The starting design is an antibody Fv set against an AAA family ATPase from Lactobacillus amylovorus. Every structure and outcome here is a computational prediction, not a measurement.

Target: MKFLNEFKDNDAIKVITGIRRSGKTFLMNMFIDQLKDEGIQDDQIIHINFEDLAFNDLKNEMDLYKFVHEHENKEKKNYLFFDEIQNVQNWEKAIQQFSSRYGC

Starting design: VH: EVQLQQFGAELVKPGASVKISCKASGYTDDSATIDWVKQSHGKSLEWIGDIIPEDGVPVYNQKFKGKATLTVDKSSSTAYMELRSLTSEDTAIYYCARKYNFALDHWGQGTSVTVSS VL: DIVMTQSPSSLSVSAGEKVTMSCKSSQSLYLELRKITELAWYQQKPGQPPKLLISGASTRESGVPDRFTGSGSGTDFTLTISSVQAEDLAVYYCQNNYFLRITFGAGTKLELK

Co-folded model of the target and the binder:
């Protein structure tokens, strides 16, 4: 069993990869709660857990890019939280594009 | 006001390809997509795929991968769909539509494609 | 893919009557991320492209008469026309946009006596 724990930190993008544990999800939810306490609105936050079967159709970088594009706040800064993204083909390419589009 | 302009009818032979166009006007929001929908003679609607006009990124219905290719020419505000290796099963009306806020809120008039030997 | 099942396949009613039609999805269309239901209803009159009536299961599009009401949640949805008029002769389609994969129901044809 591979264990990968990667936490990419930029103002708008948090990525967690590797074997899922309740502590990682809790940490990510704490970041989200802090943003909400700072006045960030729910429609500025895109939080996807890729182990959720509801997201099973996001299979590659293009699917992920389109999903984020459709659900972004068009007027305010967006914050992206991806839990267990390793199942998305070429996900690193999408993260690079998101860093350019949504980074500070 | 958003308008999507489609033209005409296409009569094509089996095995050929066809490229149909959808010209957008009044389009003011970068967050919309152009979607393509097939309707076979009095049948239900089938989604083919969509494309983001801003950067040309397509997503396809799995059924139409290899059949349809979606492109955009930003300078002319025109989306294109190419259908290849045509068979009689491809005979249908093909609509383009704008997707905004998770619904297809503006539709073109459709292009009729007839594949006959 | 999400299967959208519409019933009945056709309805024949008199002008002024109330009409309801059903749309059922094979799984929930509720998107927790945005707390919305990704279900739309379209009207297609003969010889015309579809026209959006309802988005988000219940949000009436601008210019759509008040007699059209979308309702339901989860997997079960209803389009209601409170007093059918002659101009409502059409096929009505439900559609999901859940996870970027659009599928349509087979339609309900509304006929006037």

Numbering runs sequentially along each chain. Binder residues carry the prefix VH or VL, and all others are the target's.

The Fv straddles the target helix spanning M62 to H71. CDR-H2 covers M62, Y65, K66 and H69, while CDR-H3 meets E70 and H71. CDR-L1 reaches from F67 toward D43, and CDR-L3 lies along the loop around F55.

## Mutant 1

Q: VH D50 pairs with K66, VH P58 grazes M62, VH F102 rests on H71, and VL L33 nestles against I46, F67 and H71. How does VH D50E/P58M/F102R with VL L33H fare?

A: It ranks worse, with no reliable pose. Placing polar groups at two hydrophobic contacts may be responsible, but no mutation is isolated.

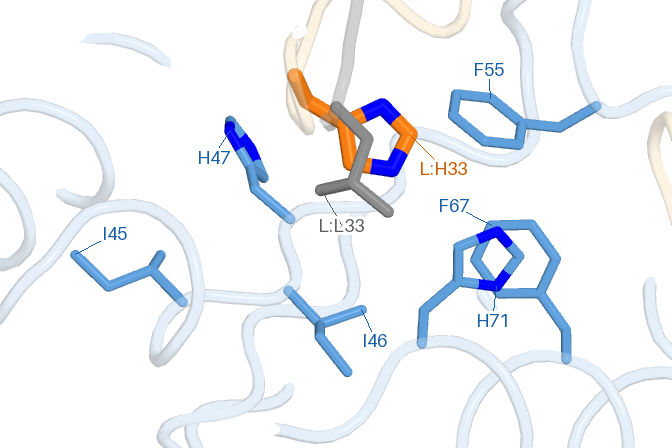
VL L33H near I46, F67 and H71, with the old side chain gray, the new one orange and target residues blue. Only one of the repeated predictions is pictured each time, with dashes for its possible hydrogen bonds; the text goes by what most predictions agree on, which may be fewer bonds.

## Mutant 2

Q: VL L100, in CDR-L3, touches D63 and K66. What does VL L100V do?

A: The mutant ranks better and becomes the parent sequence. Valine keeps those contacts, adds L58 and F67, and hydrogen-bonds to K66 through its backbone. The shorter side chain probably lets the loop settle closer.

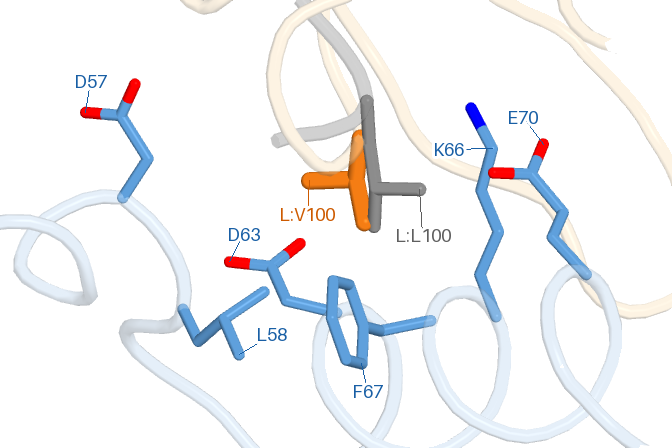
VL L100V among L58, D63, K66 and F67.

## Mutant 3

Q: VL R101, next along CDR-L3, bonds to the D57 backbone and forms a salt bridge with D63. What follows from VL R101E?

A: It ranks far worse and cannot be placed confidently. Glutamate is likely repelled by these aspartates.

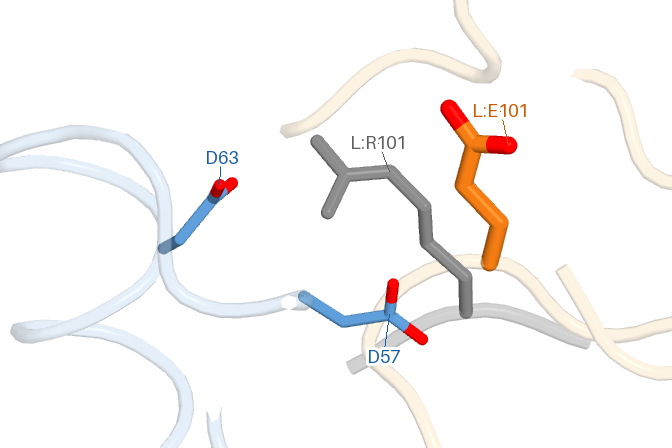
VL R101E, overlaid on the parent's pose, beside D57 and D63.

## Mutant 4

Q: VL V100 sits among L58, D63, K66 and F67. How does VL V100W compare?

A: This mutant ranks far worse, and no dependable pose emerges. Tryptophan is probably too large for the space valine fills.

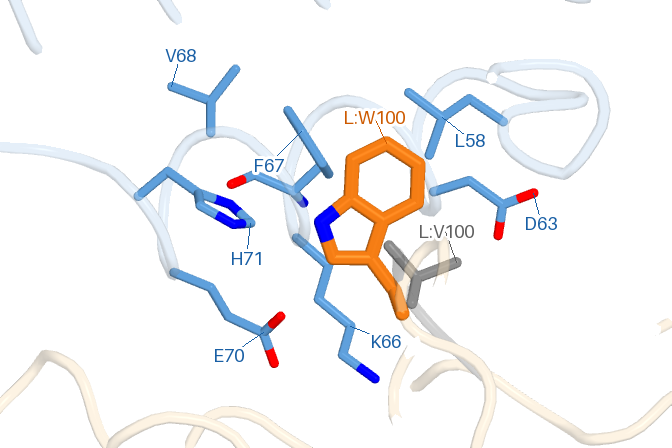
VL V100W on the parent's pose, near L58, K66 and F67.

## Mutant 5

Q: VH F102, in CDR-H3, contacts H71, and VL F99, in CDR-L3, contacts A54, F55, D57 and F67. What about VH F102Y with VL F99Q?

A: The pair ranks better and is carried forward. Tyrosine adds a hydrogen bond to H71, while glutamine bonds to N56 and the backbone of A54 and D57. That target loop seems to suit a polar partner, though either mutation could drive the gain.

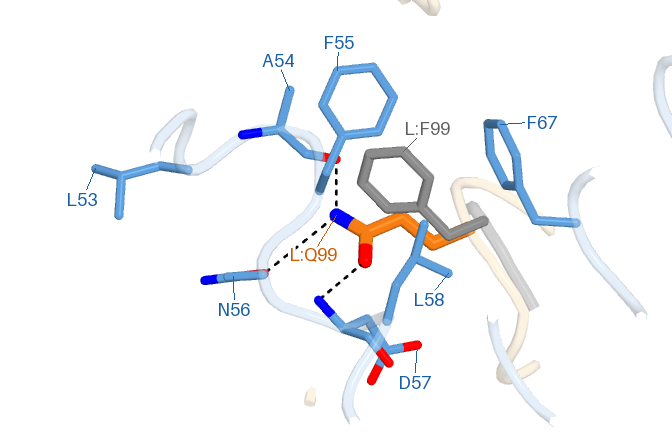
VL F99Q alongside A54, F55, N56 and D57.

## Mutant 6

Q: VH K99, in CDR-H3, lies near the similarly charged K66, and VL E38, in CDR-L1, brushes H71. Where does VH K99T with VL E38F rank?

A: It ranks far worse, without a trustworthy pose. The sparse original contacts do not explain the drop.

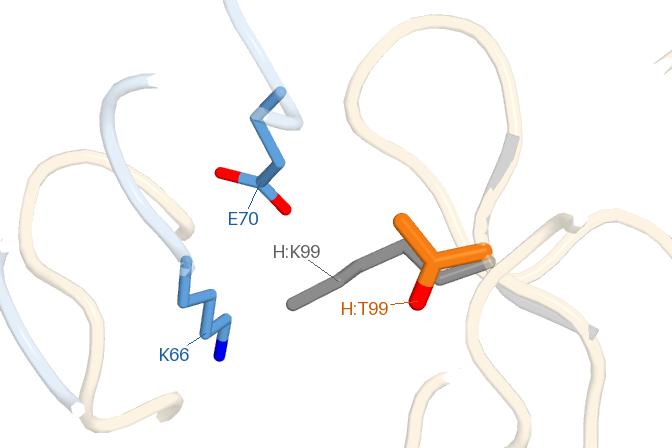
VH K99T on the parent's pose, near K66 and E70.

## Mutant 7

Q: VL Y98, in CDR-L3, now leans on A54. What is the effect of VL Y98L?

A: The design ranks far worse and has no confident placement. Leucine may lack the reach or polar tip useful here, although the small contact hardly accounts for so large a loss.

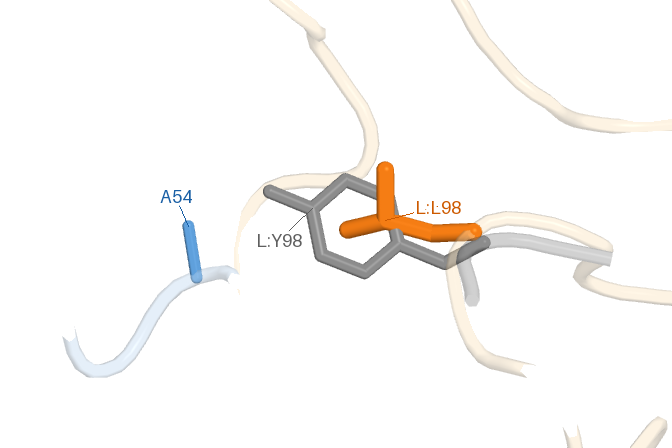
VL Y98L on the parent's pose, beside A54.

## Mutant 8

Q: VH A32, in CDR-H1, skims H69, and VH P58, in CDR-H2, rests against M62. How does VH A32Y/P58I do?

A: It ranks better, and both mutations join the parent sequence. Neither new side chain makes much contact, but VH E54 regains a salt bridge with target R101 and VL L31 reaches F67. The benefit may come indirectly, from shifted loops.

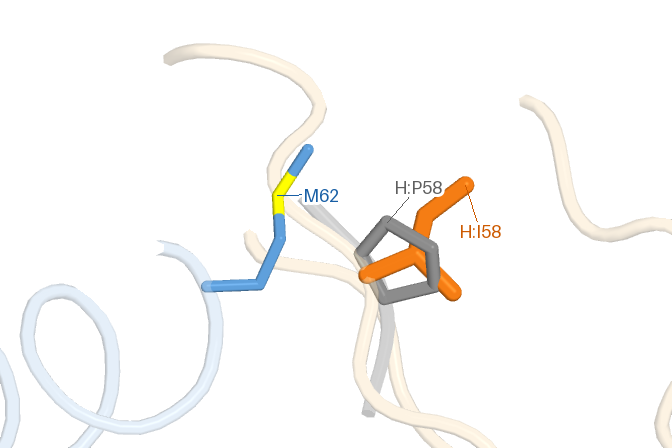
VH P58I next to M62.

## Mutant 9

Q: VL R34, in CDR-L1, hydrogen-bonds to the backbone of D43, I45 and H71. What happens with VL R34S?

A: The mutant ranks worse. Serine only grazes H71, and is presumably too short to reach the backbone groups that arginine bridges.

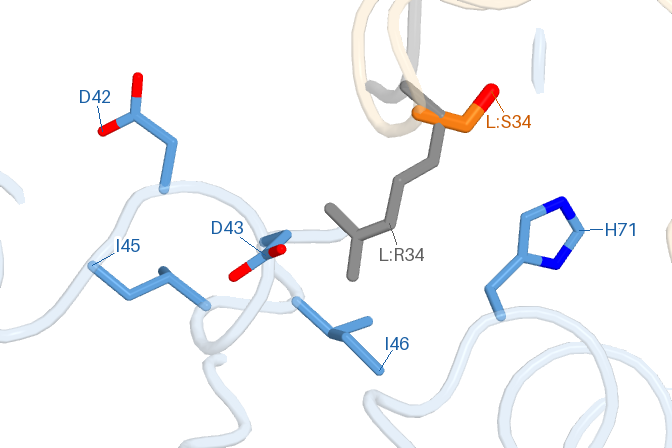
VL R34S with D43, I45 and H71.

## Mutant 10

Q: VH E54, in CDR-H2, bonds to H69 and target R101. In CDR-H3, VH K99 pairs with E70 near K66, and VH Y100 brushes K74. VL I102, in CDR-L3, has no lasting contact. What comes of VH E54R/K99L/Y100R with VL I102P?

A: The combination ranks better and becomes the parent sequence. VH R54 hydrogen-bonds to Y65 and H69 and lies against target R101 despite their shared charge. VH L99 touches E70, VH R100 finds no consistent partner, and VL P102 skims K66. VH S31 also gains bonds to H69 and K74. The added hydrogen bonding may explain the result, but no single mutation can be credited.

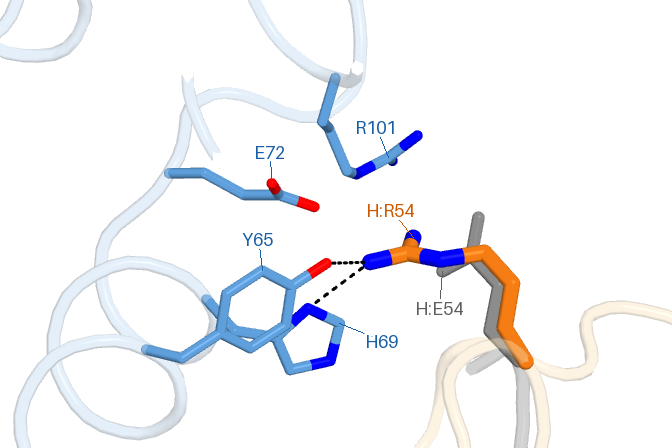
VH E54R with the target's Y65, H69 and R101.

## Mutant 11

Q: VH V57, in CDR-H2, covers M62 and Y65, and VH L99 touches E70. How does VH V57S/L99H compare?

A: It ranks far worse. Histidine still meets E70, but serine loses M62, and CDR-L3 gives up bonds to N56 and D57. Reduced hydrophobic cover is a plausible cause, though histidine may contribute.

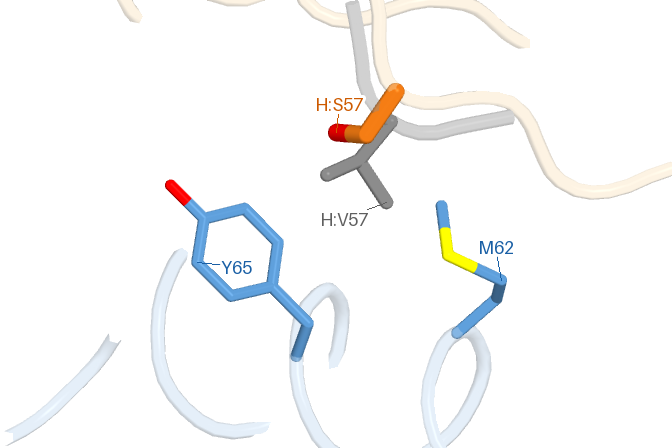
VH V57S beside M62 and Y65.

## Mutant 12

Q: VH L99 lies against E70. What does restoring lysine, VH L99K, do?

A: It ranks about the same, so the parent sequence keeps leucine. Lysine recovers the E70 salt bridge but sits near K66, and attraction and repulsion may cancel.

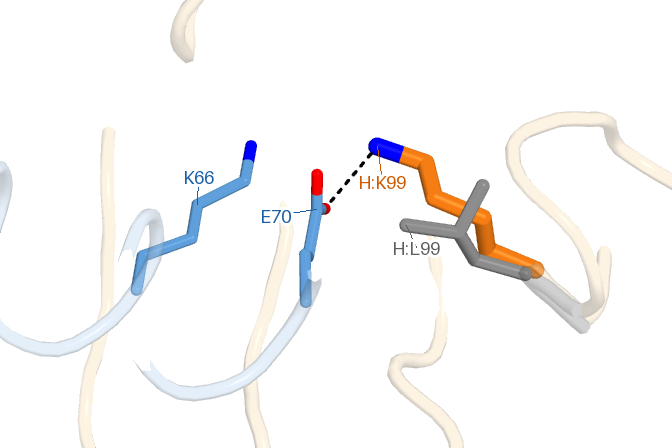
VH L99K with K66 and E70.

## Mutant 13

Q: VL Y98 now only grazes A54, while VL V100 contacts L58, D63, K66 and F67. Where does VL Y98I/V100H land?

A: The pair ranks far worse. Isoleucine makes no stable contact. Histidine retains most of valine's partners, but neighbouring VL Q99 and VL R101 lose bonds to N56 and D57, respectively. Either mutation may displace the loop.

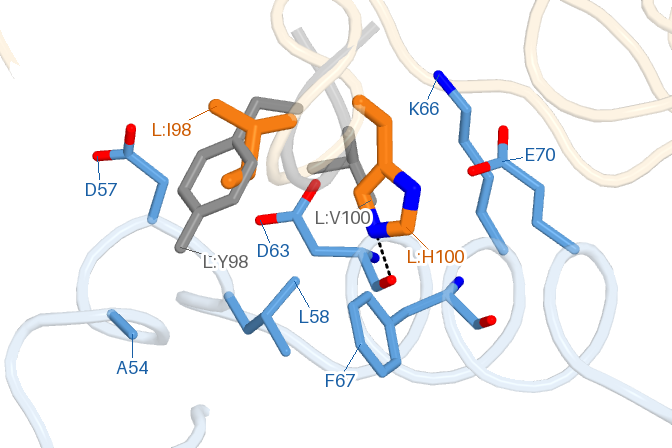
VL Y98I/V100H with A54, L58, D63, K66 and F67.

## Mutant 14

Q: VH I52 contacts Y65 and H69, VH V57 contacts M62 and Y65, VL L31 contacts F67 and H71, and VL Y98 skims A54. How does VH I52S/V57Y with VL L31Q/Y98W fare?

A: It ranks far worse, leaving the pose uncertain. Two hydrophobic side chains turn polar and two others grow, any of which could spoil the fit.

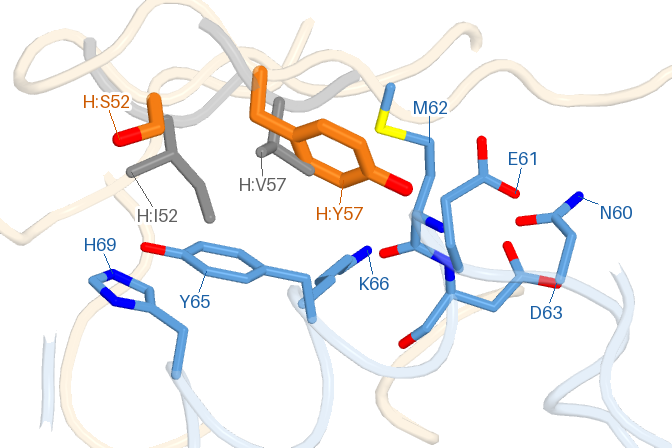
VH I52S/V57Y on the parent's pose, near M62, Y65 and H69.

## Mutant 15

Q: In CDR-H2, VH D50 forms a salt bridge with K66, and VH R54 bonds to Y65 and H69. What results from VH D50R/R54V?

A: This design ranks far worse and lacks a reliable pose. The new arginine probably repels K66, and valine's side chain cannot hydrogen-bond.

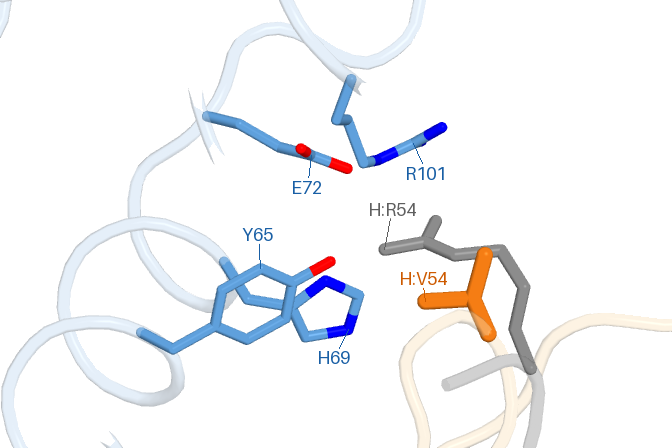
VH R54V on the parent's pose, near Y65 and H69.

## Mutant 16

Q: VH D50 pairs with K66, VH I52 and VH R54 meet Y65 and H69, and VH V59 touches M62 and K66. What about VH D50N/I52L/R54A/V59P?

A: It ranks far worse, with no convincing placement. Losing the salt bridge and arginine's bonds may matter, and proline could distort CDR-H2.

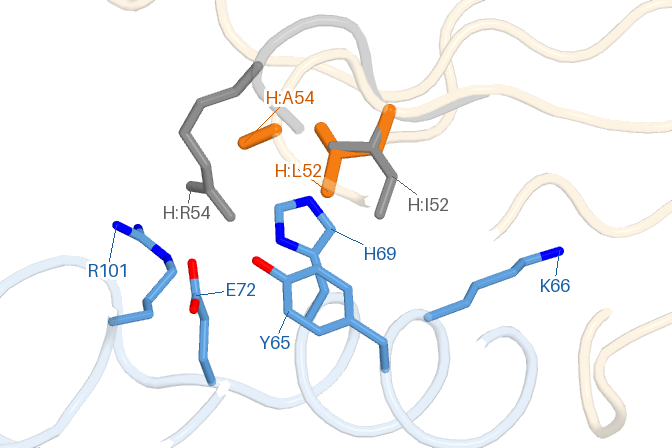
VH I52L/R54A on the parent's pose, near Y65, K66 and H69.

## Mutant 17

Q: VL Y98 makes glancing contact with A54. How does VL Y98R rank?

A: It ranks about level, and tyrosine stays. Arginine bonds to the A54 backbone while VL Q99 loses its own bond there, which looks like an even trade.

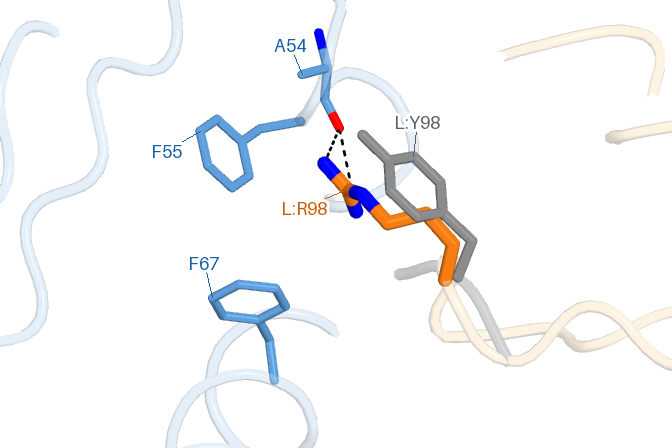
VL Y98R near A54, F55 and F67.

## Mutant 18

Q: VL R101 forms salt bridges with D57 and D63, and its backbone also bonds to D57. What does VL R101P do?

A: The mutant ranks far worse, and its pose is unresolved. Proline has neither a positive charge nor a backbone NH, so it probably cannot sustain those interactions.

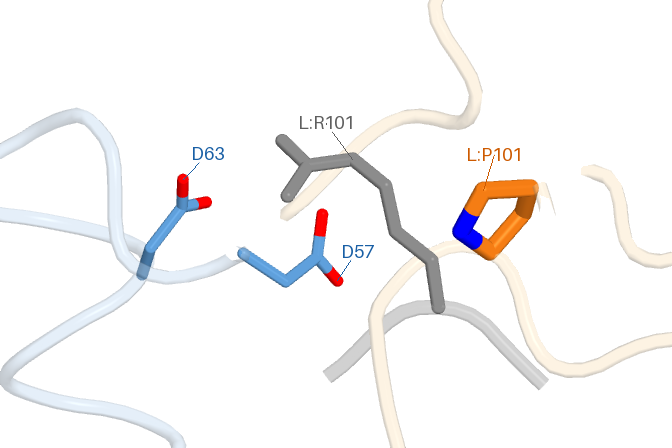
VL R101P on the parent's pose, beside D57 and D63.

## The final design

Mutant 10 is the best overall, ranking far better than the start with a confidently predicted interface. It carries VH A32Y/E54R/P58I/K99L/Y100R/F102Y and VL F99Q/L100V/I102P.

Final sequence: VH: EVQLQQFGAELVKPGASVKISCKASGYTDDSYTIDWVKQSHGKSLEWIGDIIPRDGVIVYNQKFKGKATLTVDKSSSTAYMELRSLTSEDTAIYYCARLRNYALDHWGQGTSVTVSS VL: DIVMTQSPSSLSVSAGEKVTMSCKSSQSLYLELRKITELAWYQQKPGQPPKLLISGASTRESGVPDRFTGSGSGTDFTLTISSVQAEDLAVYYCQNNYQVRPTFGAGTKLELK

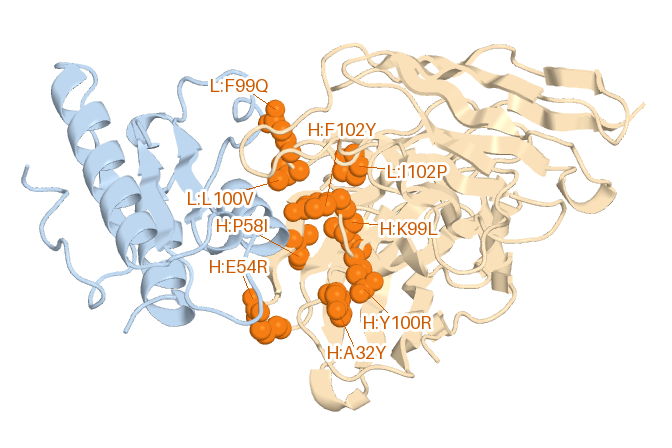
The final complex, with the target pale blue, the binder pale orange and side chains changed from the start as orange spheres.

## What this target wants

The predictions most clearly favor compact VL V100 against L58 and F67, positive VL R101 facing D57 and D63, and long, hydrogen-bonding VL R34 reaching the backbone around D43.

With less certainty, since the mutations come in groups, they favor polar VL Q99 along A54 to D57, acidic VH D50 at K66, and a hydrogen-bond donor like VH R54 at Y65 and H69. Hydrophobic VH I52, VH V57, VL L31 and VL L33 cover the helix. There is some freedom: VH position 99 accepts leucine or lysine, and VL position 98 accepts tyrosine or arginine.

The predictions argue against bulky rings at VL 100, glutamate or proline at VL 101, serine at VL 34 and leucine at VL 98. Designs that swap the helix-covering residues above for polar ones also rank worse.